The target was the bacterial sulfur carrier protein ThiS.

Target sequence: MQIVLNEEPRTFAAGATVADLVGTLGLGPRRIAVEVNRAVVPRAEYGSTVLHDGDTVEVIHFVGGG

Starting nanobody, numbered sequentially along the chain: EVQLVESGGGLVQPGGSLRLSCAASGGTIRNSIMGWFRQAPGKEREFVAAILVSEEETAYADSVKGRFTISADNSKNTAYLQMNSLKPEDTAVYYCAKRRGFRVEDWGQGTLVTVSS

Predicted complex (target, then binder):
């Protein structure tokens, strides 16, 4: 399946989750926020949030100072 | 589309405290990053504080760290800014904001805070 990650197309296996996506980035969960289709996904839901073809995902660094 | 309404501004003496509220409607704040900004007369709007609501992770401008606390109450769909040890330089219009991605998508109308003897 294909998603749009930070405005760039990316390919993932069918059934991939937000946890799988975050794992490919090497950032760890600290100080990031993930939005799927313009809504923040809570970190507790990363493993249960399944991505679908055409989803828009934004990974945002949430840092001190804004 | 989310509507944001700030309240709690007013006149307070230096060293005093105020609590600002930002009530949201038309959408939940649980899945959002909420923030507070302020603008003093003749100055650019500046960042004050932000909260990643689902994780309760917060960020503050250096000028307010240790004095201001941002929080959120999902049951009331409201974000708060507790302002302690207020100084005259904190005088500004305070704006609530909801972020989407790297930009502010929704602004409140603002509430005036005046810190003066």
């Amino acid at each position: 399946m294909q998603i749009v990650l930070n405005e760039e197309p990316r390919t993932f296996a069918a059934g991939a989750t937000v946890a799988d996506l975050v794992g490919t980035l090497g950032l760890g969960p600290r100080r990031i926020a993930v939005e799927v289709n313009r809504a923040v996904v809570p970190r507790a839901e990363y493993g249960s949030t399944v991505l679908h073809d055409g989803d828009t995902v934004e990974v945002i660094h949430f840092v001190g100072g804004g | 589309e989310v509507q944001l309404v700030e309240s709690g501004g007013g006149l307070v003496q230096p060293g005093g405290s105020l609590r600002l509220s930002c009530a949201a409607s038309g959408g939940t704040i649980r899945n959002s990053i909420m923030g507070w900004f302020r603008q003093a007369p003749g100055k650019e709007r500046e960042f004050v504080a932000a909260i990643l609501v689902s994780e309760e992770e917060t960020a503050y401008a250096d000028s307010v760290k240790g004095r201001f606390t941002i929080s959120a109450d999902n049951s009331k769909n409201t974000a708060y800014l507790q302002m302690n040890s207020l100084k005259p330089e904190d005088t500004a219009v305070y704006y609530c904001a909801k972020r989407r991605g790297f930009r502010v998508e929704d602004w409140g109308q603002g509430t005036l805070v005046t810190v003066s003897s």

All structures and outcomes described here were computed, and none was measured in an experiment.

The first candidate, Leu52→Tyr/Gly101→Trp, was predicted to be deleterious relative to its parent, the starting nanobody. In that parent, Leu52 in CDR2 lay against target Ala33, Val40 and Phe62, and the backbone of Gly101 in CDR3 hydrogen-bonded to target Glu35. The edited nanobody could not be placed reliably. Either large ring may have crowded the interface, but their effects could not be separated.

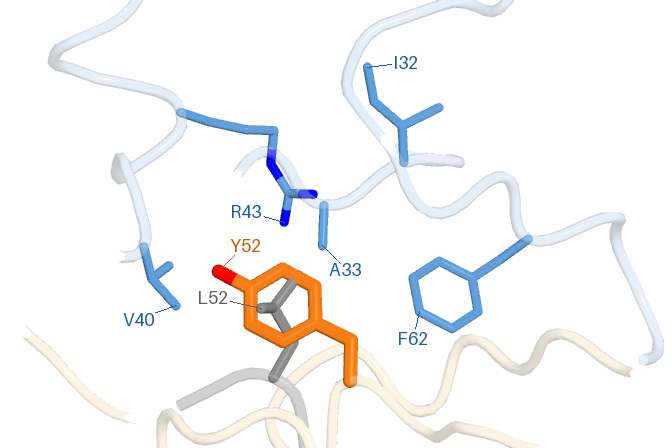
Leu52→Tyr near target Ala33, Val40 and Phe62, with the old side chain in gray, the new one in orange and target residues in blue. Throughout, dashed lines are the polar contacts of just the one model drawn; the discussion ignores those that don't recur across predictions.

Gly101→Ile was also predicted to be deleterious. The modelled complex was too uncertain to show whether the backbone bond to target Glu35 survived. A branched, purely hydrophobic side chain may have been a poor neighbour for that acidic strand residue.

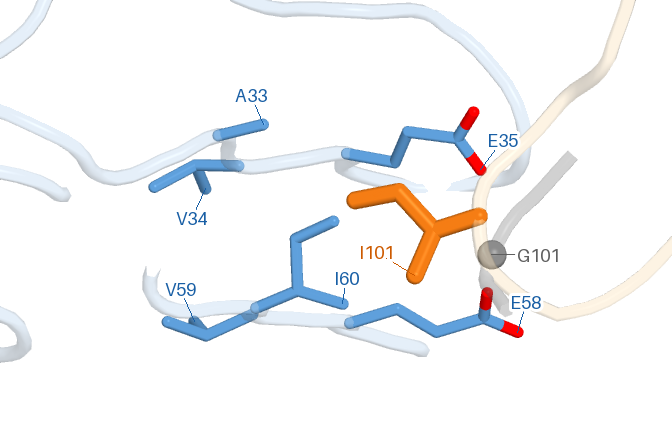
Gly101→Ile beside target Glu35, Glu58 and Ile60.

For Arg99→Trp in CDR3, the prediction was deleterious. The arginine had only grazed target Glu35 and Gly66, and no dependable arrangement emerged for the tryptophan, so the contacts did not explain the result.

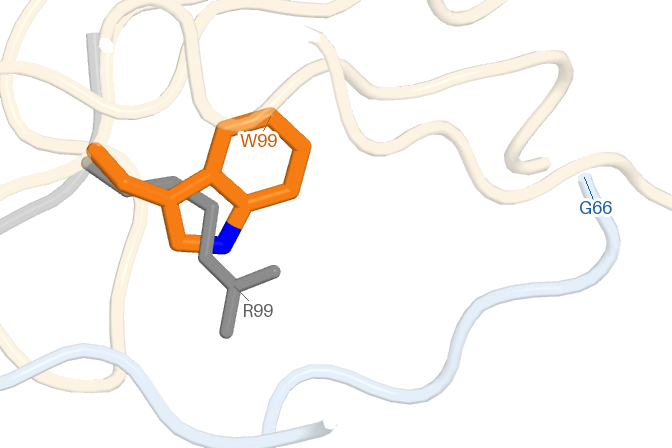
Arg99→Trp with target Gly66.

Thr58→Tyr in CDR2 was predicted to be neutral and was not kept. The threonine sat at the fringe of the interface, just reaching target Arg31 and Phe62. Where the tyrosine would lie remained unclear.

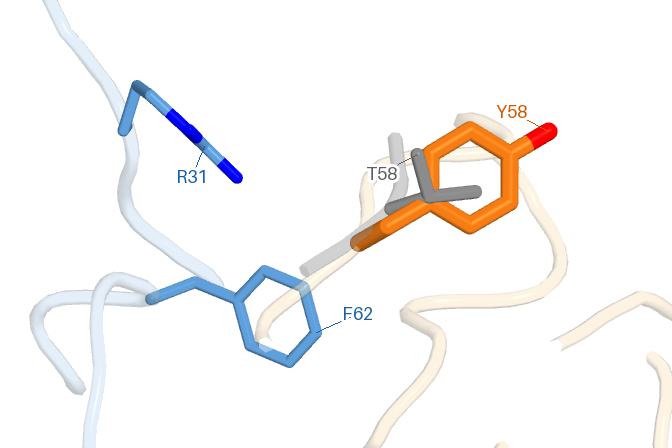
Thr58→Tyr near target Arg31 and Phe62.

The pair Ala59→Ser/Arg99→Phe likewise came out neutral in the prediction, leaving the starting nanobody as the parent. Ala59 in CDR2 had made only glancing contact with target Phe62, Val63 and Gly64, and binder Arg99 was similarly peripheral. There may have been little to lose at either site, although the new complex was too uncertain to interpret.

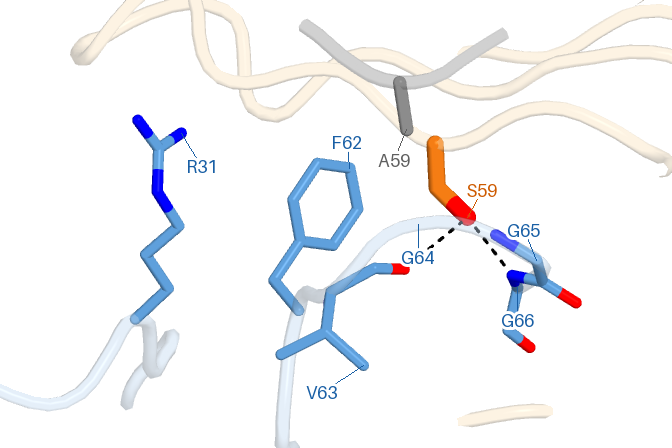
Ala59→Ser alongside target Arg31 and the tail from Phe62 to Gly66.

Arg100→Val in CDR3 was predicted to be beneficial, and this candidate became the parent. The binder's arginine had pressed against target Arg38, bringing two positive charges together. Valine still rested on Arg38 but carried no charge, so the gain probably came from relieving repulsion while preserving the packing.

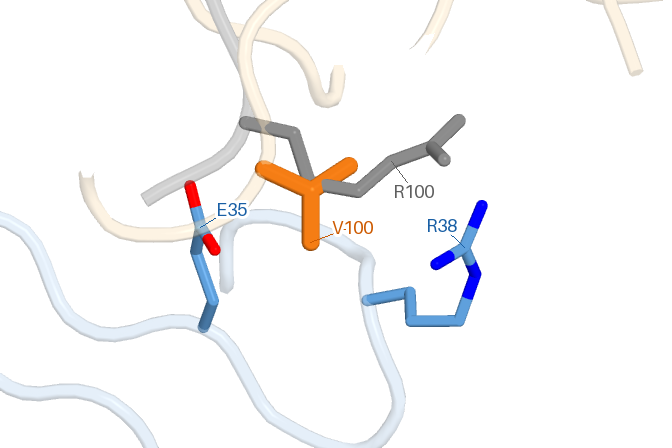
Arg100→Val next to target Glu35 and Arg38.

On the new parent, Leu52→Glu was predicted to be strongly deleterious. Leucine had covered the hydrophobic patch formed by target Ala33, Val40 and Phe62, and with glutamate no reliable binding mode was found. Burying a carboxylate there would presumably strip away its water without supplying a polar partner in return.

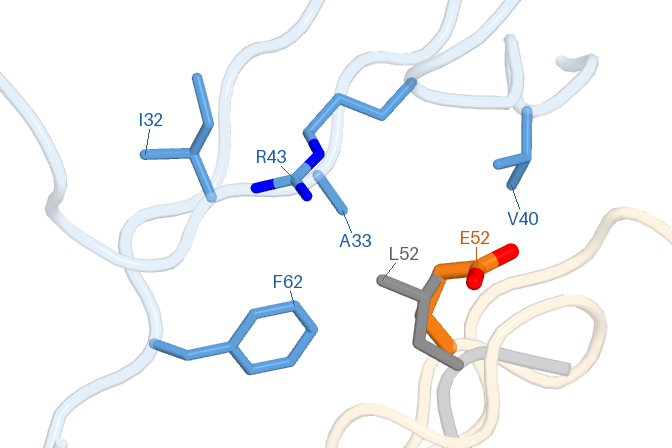
Leu52→Glu among target Ala33, Val40, Arg43 and Phe62.

Glu55→Tyr in CDR2 also drew a strongly deleterious prediction. The glutamate had lain along target Arg43, in a helix, and hydrogen-bonded to its backbone. The tyrosine's position could not be established, but a bulky, uncharged ring was unlikely to reproduce that bond's geometry or the charge match with the arginine.

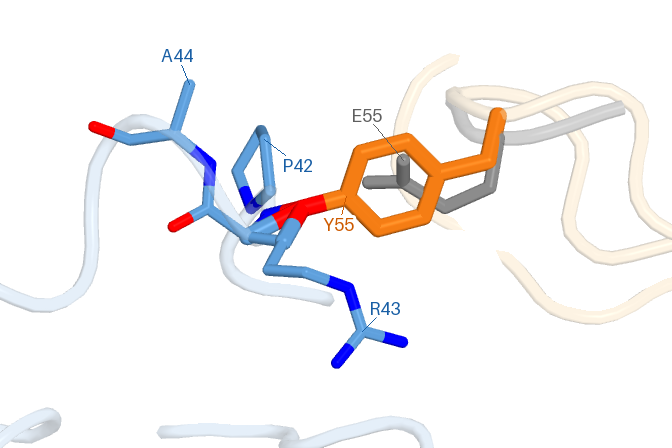
Glu55→Tyr by target Pro42, Arg43 and Ala44.

Together, Leu52→Phe/Glu105→Leu were predicted to be strongly deleterious, and the parent stood. One edit put a larger, rigid ring where leucine had fitted against target Ala33, Val40 and Phe62. The other removed the CDR3 carboxylate that formed a salt bridge with target Arg38. Either could have been responsible, and there was no trustworthy structure to inspect.

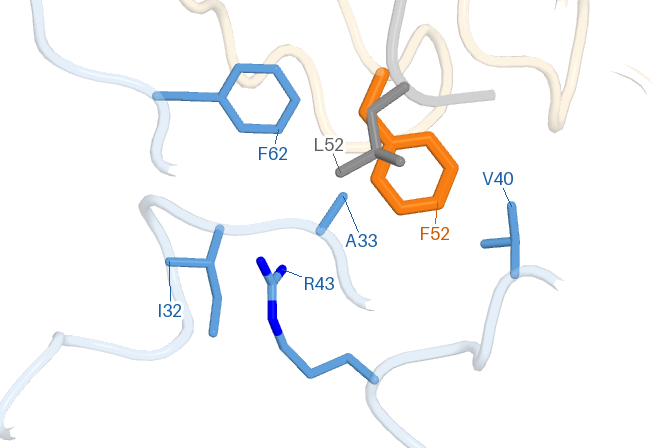
Leu52→Phe with target Ala33, Val40, Arg43 and Phe62.

Glu57→Phe in CDR2 was predicted to be beneficial and was carried forward. Glutamate had formed salt bridges with target Arg31 and Arg43 while touching target Phe62. Phenylalanine gave up those bridges and settled against target Arg31 and Phe62, and elsewhere binder Arg30 regained a salt bridge with target Glu45 seen in the starting complex. An aromatic face can pack well on both an arginine and another ring, which apparently outweighed the lost charge pairing.

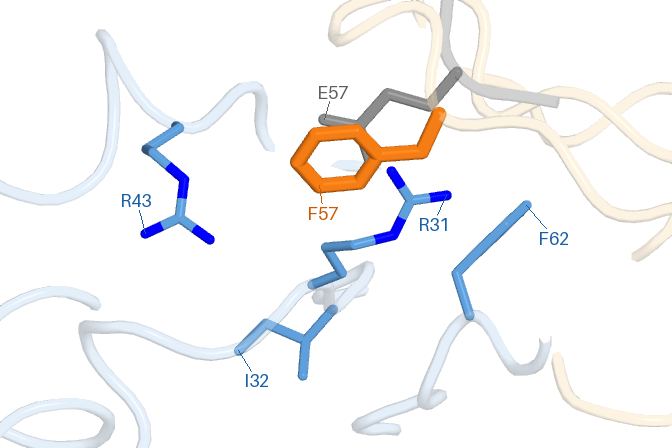
Glu57→Phe amid target Arg31, Arg43 and Phe62.

The prediction for Asn31→Arg/Phe102→Arg was beneficial, and both edits entered the parent. In CDR1, the binder's new Arg31 kept the backbone-to-backbone hydrogen bond with target Val40 but lost the bond made by the asparagine side chain. Its longer reach added packing on target Pro42 and a salt bridge with target Glu45. In CDR3, Phe102 had leaned on target Ile60, whereas Arg102 found no lasting partner. The contacts suggested position 31 as the source of the gain, though neither edit was tried alone.

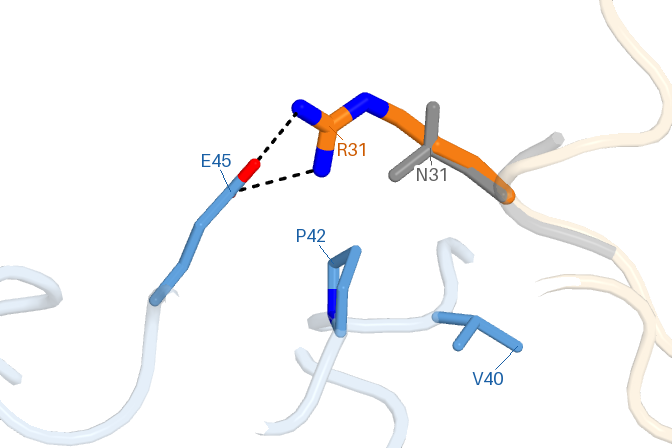
Asn31→Arg near target Val40, Pro42 and Glu45.

Thr58→Ser/Gly101→Leu was predicted to be deleterious. In the parent, the backbones of Thr58 and Gly101 hydrogen-bonded to target Arg31 and Glu35, respectively. Both bonds disappeared, with serine only skimming the target and leucine lying on target Phe62. Binder Arg99 gained a salt bridge with Glu35 but also came up against the like charge of target Arg38, while binder Ile33 and Val100 lost their packing on target Ala33 and Arg38. This suggested a shifted interface, which could not be assigned to one edit.

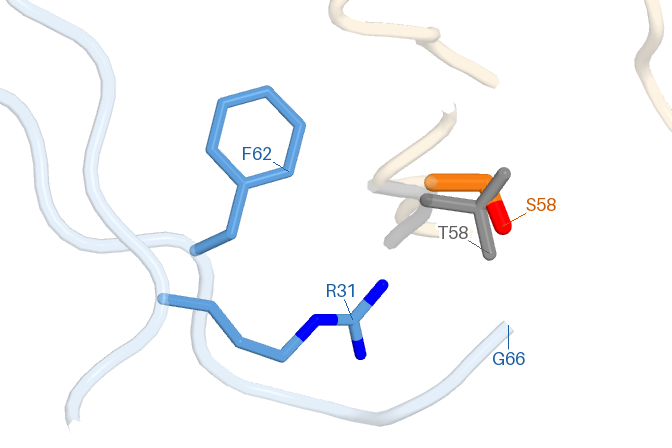
Thr58→Ser beside target Arg31, Phe62 and Gly66.

A strongly deleterious effect was predicted for Phe57→Gly. Without the ring, this position no longer met target Arg31 and scarcely reached target Phe62. Binder Ala50 and Ala59 now touched Phe62, and binder Glu55 replaced Ser54 against target Pro42. The binder also lost the Arg30 salt bridge with target Glu45 and the Ile33 contact with target Ala33. The ring thus seemed to help seat the neighbouring loop as well as its own.

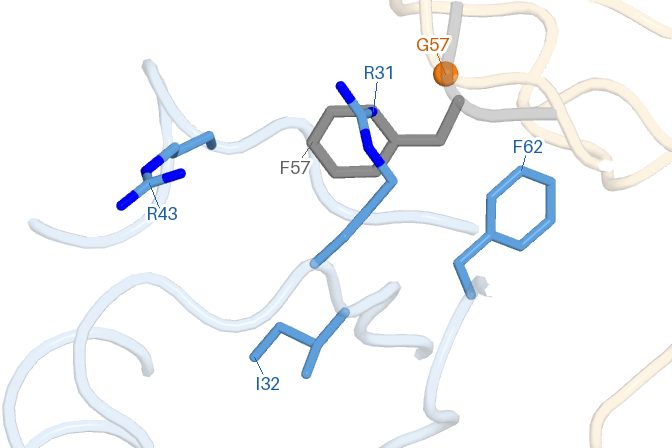
Phe57→Gly with target Arg31, Ile32, Arg43 and Phe62.

Val100→Asn was predicted to be deleterious, so valine stayed. Valine had packed against target Arg38, but asparagine only brushed that residue and target Glu35. Binder Arg31 also lost contact with target Pro42. New packing of binder Ile33 and Arg99 on target Ile60, and of binder Arg102 on target Glu58, did not compensate. Avoiding positive charge at position 100 was apparently only part of the requirement, with nonpolar contact mattering too.

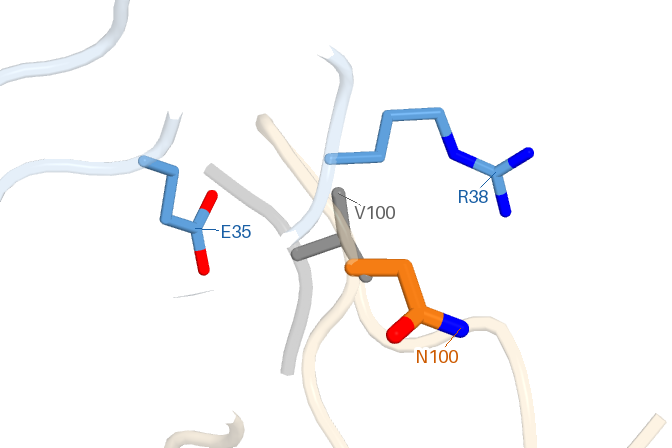
Val100→Asn next to target Glu35 and Arg38.

With Leu52→Phe/Val100→Tyr, the predicted effect was strongly deleterious. Aromatic rings replaced the aliphatic side chains that had met the hydrophobic patch around target Val40 and the side chain of target Arg38, and the complex could not be modelled with confidence. Both candidates containing Phe52 had now fared very poorly, consistent with limited room at that site, but each had carried another edit.

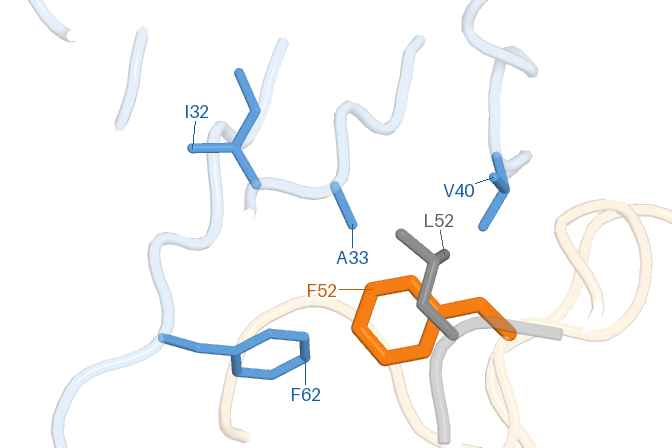
Leu52→Phe among target Ile32, Ala33, Val40 and Phe62.

Glu105→Gln was neutral by prediction, and the parent kept its glutamate. The salt bridge with target Arg38 gave way to a marginal contact from the similarly sized amide. That bridge therefore seemed to contribute little, as is common when water competes for surface charges.

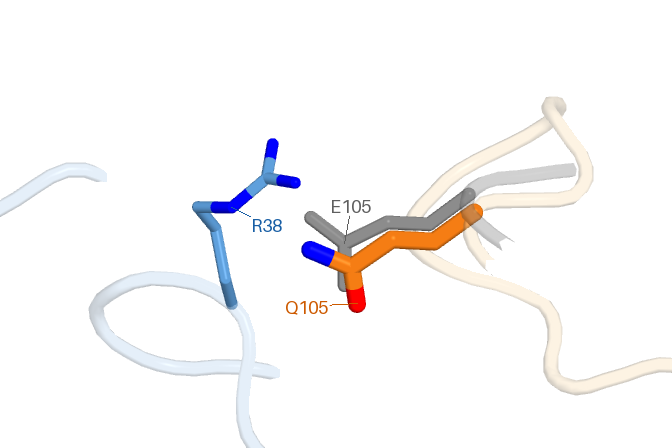
Glu105→Gln with target Arg38.

Thr58→Met, too, was predicted to be neutral and was not adopted. The backbone hydrogen bond to target Arg31 was lost, and methionine made only light contact with that residue, target Phe62 and the target's terminal glycines. The binder's own Arg31 also came away from target Pro42. Neither lost contact appeared to be essential.

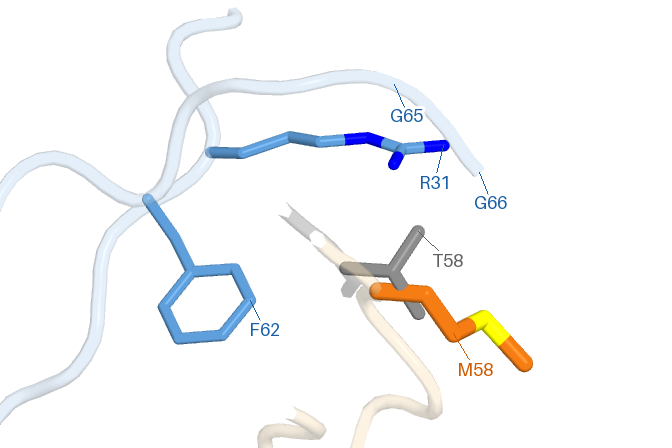
Thr58→Met near target Arg31, Phe62, Gly65 and Gly66.

Arg99→Leu/Gly101→Gln was predicted to be beneficial, and both edits were kept. Leu99, like the arginine before it, hardly engaged the target. Gln101 preserved the backbone hydrogen bond to target Glu35 and added packing against target Glu58. Binder Arg102, previously without a steady partner, now formed a salt bridge with Glu58, hydrogen-bonded to the backbone of target Val59 and lay on target Ile60. A flexible polar side chain at position 101 may have suited these acidic strands better than the hydrophobic ones tried earlier, although Leu99 could also have helped the loop settle.

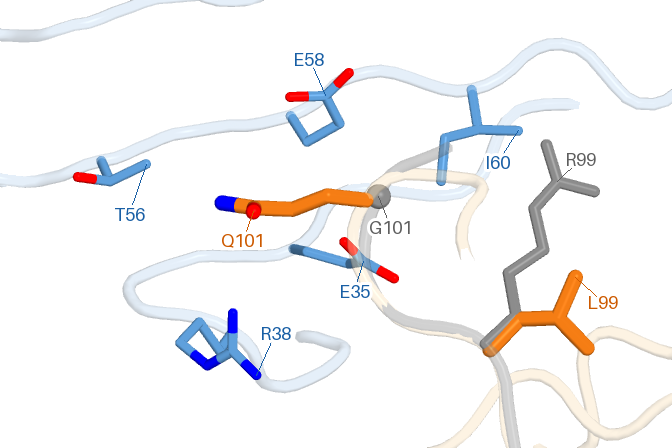
Arg99→Leu/Gly101→Gln with target Glu35, Arg38, Thr56, Glu58 and Ile60.

That candidate was the best overall. It carried Asn31→Arg/Glu57→Phe/Arg99→Leu/Arg100→Val/Gly101→Gln/Phe102→Arg, a set predicted to be strongly beneficial relative to the start, and its interface was modelled with confidence.

Final sequence: EVQLVESGGGLVQPGGSLRLSCAASGGTIRRSIMGWFRQAPGKEREFVAAILVSEEFTAYADSVKGRFTISADNSKNTAYLQMNSLKPEDTAVYYCAKLVQRRVEDWGQGTLVTVSS

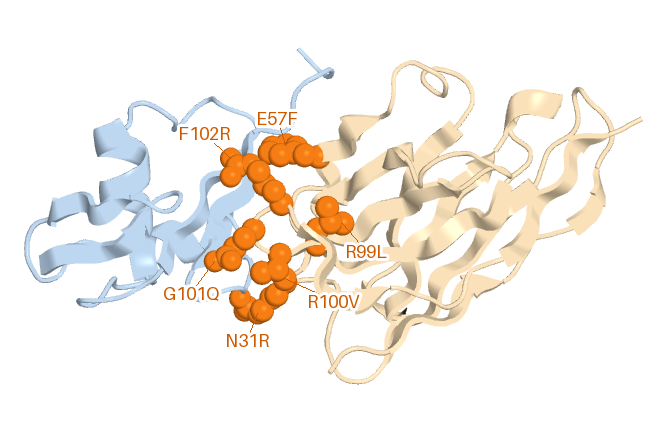
The whole final complex, with the target in pale blue, the binder in pale orange and the side chains that differ from the start as orange spheres.

Against ThiS, the predictions favored a hydrophobic centre supplied mainly by CDR2: leucine at binder position 52 on target Ala33, Val40 and Phe62, and an aromatic ring at 57 against target Arg31 and Phe62, with Ile33 of CDR1 alongside. Polar contacts surrounded this centre. Binder Glu55 bonded to the backbone of target Arg43, arginines at binder positions 30 and 31 paired with target Glu45, and the backbone at 31 bonded to target Val40.

In CDR3, they favored a compact nonpolar residue at 100 against target Arg38, and a residue at 101 that kept its backbone bond to target Glu35. The best combination had Gln101 with Leu99, and Arg102 reaching target Glu58 through Ile60, though none of those edits was isolated. Binder positions 58 and 105 tolerated some change without gain. The predictions argued against a negative charge at 52, and probably an aromatic ring there, as well as tyrosine at 55, removal of the side chain at 57, arginine or asparagine at 100, tryptophan at 99 and bulky hydrophobic side chains at 101.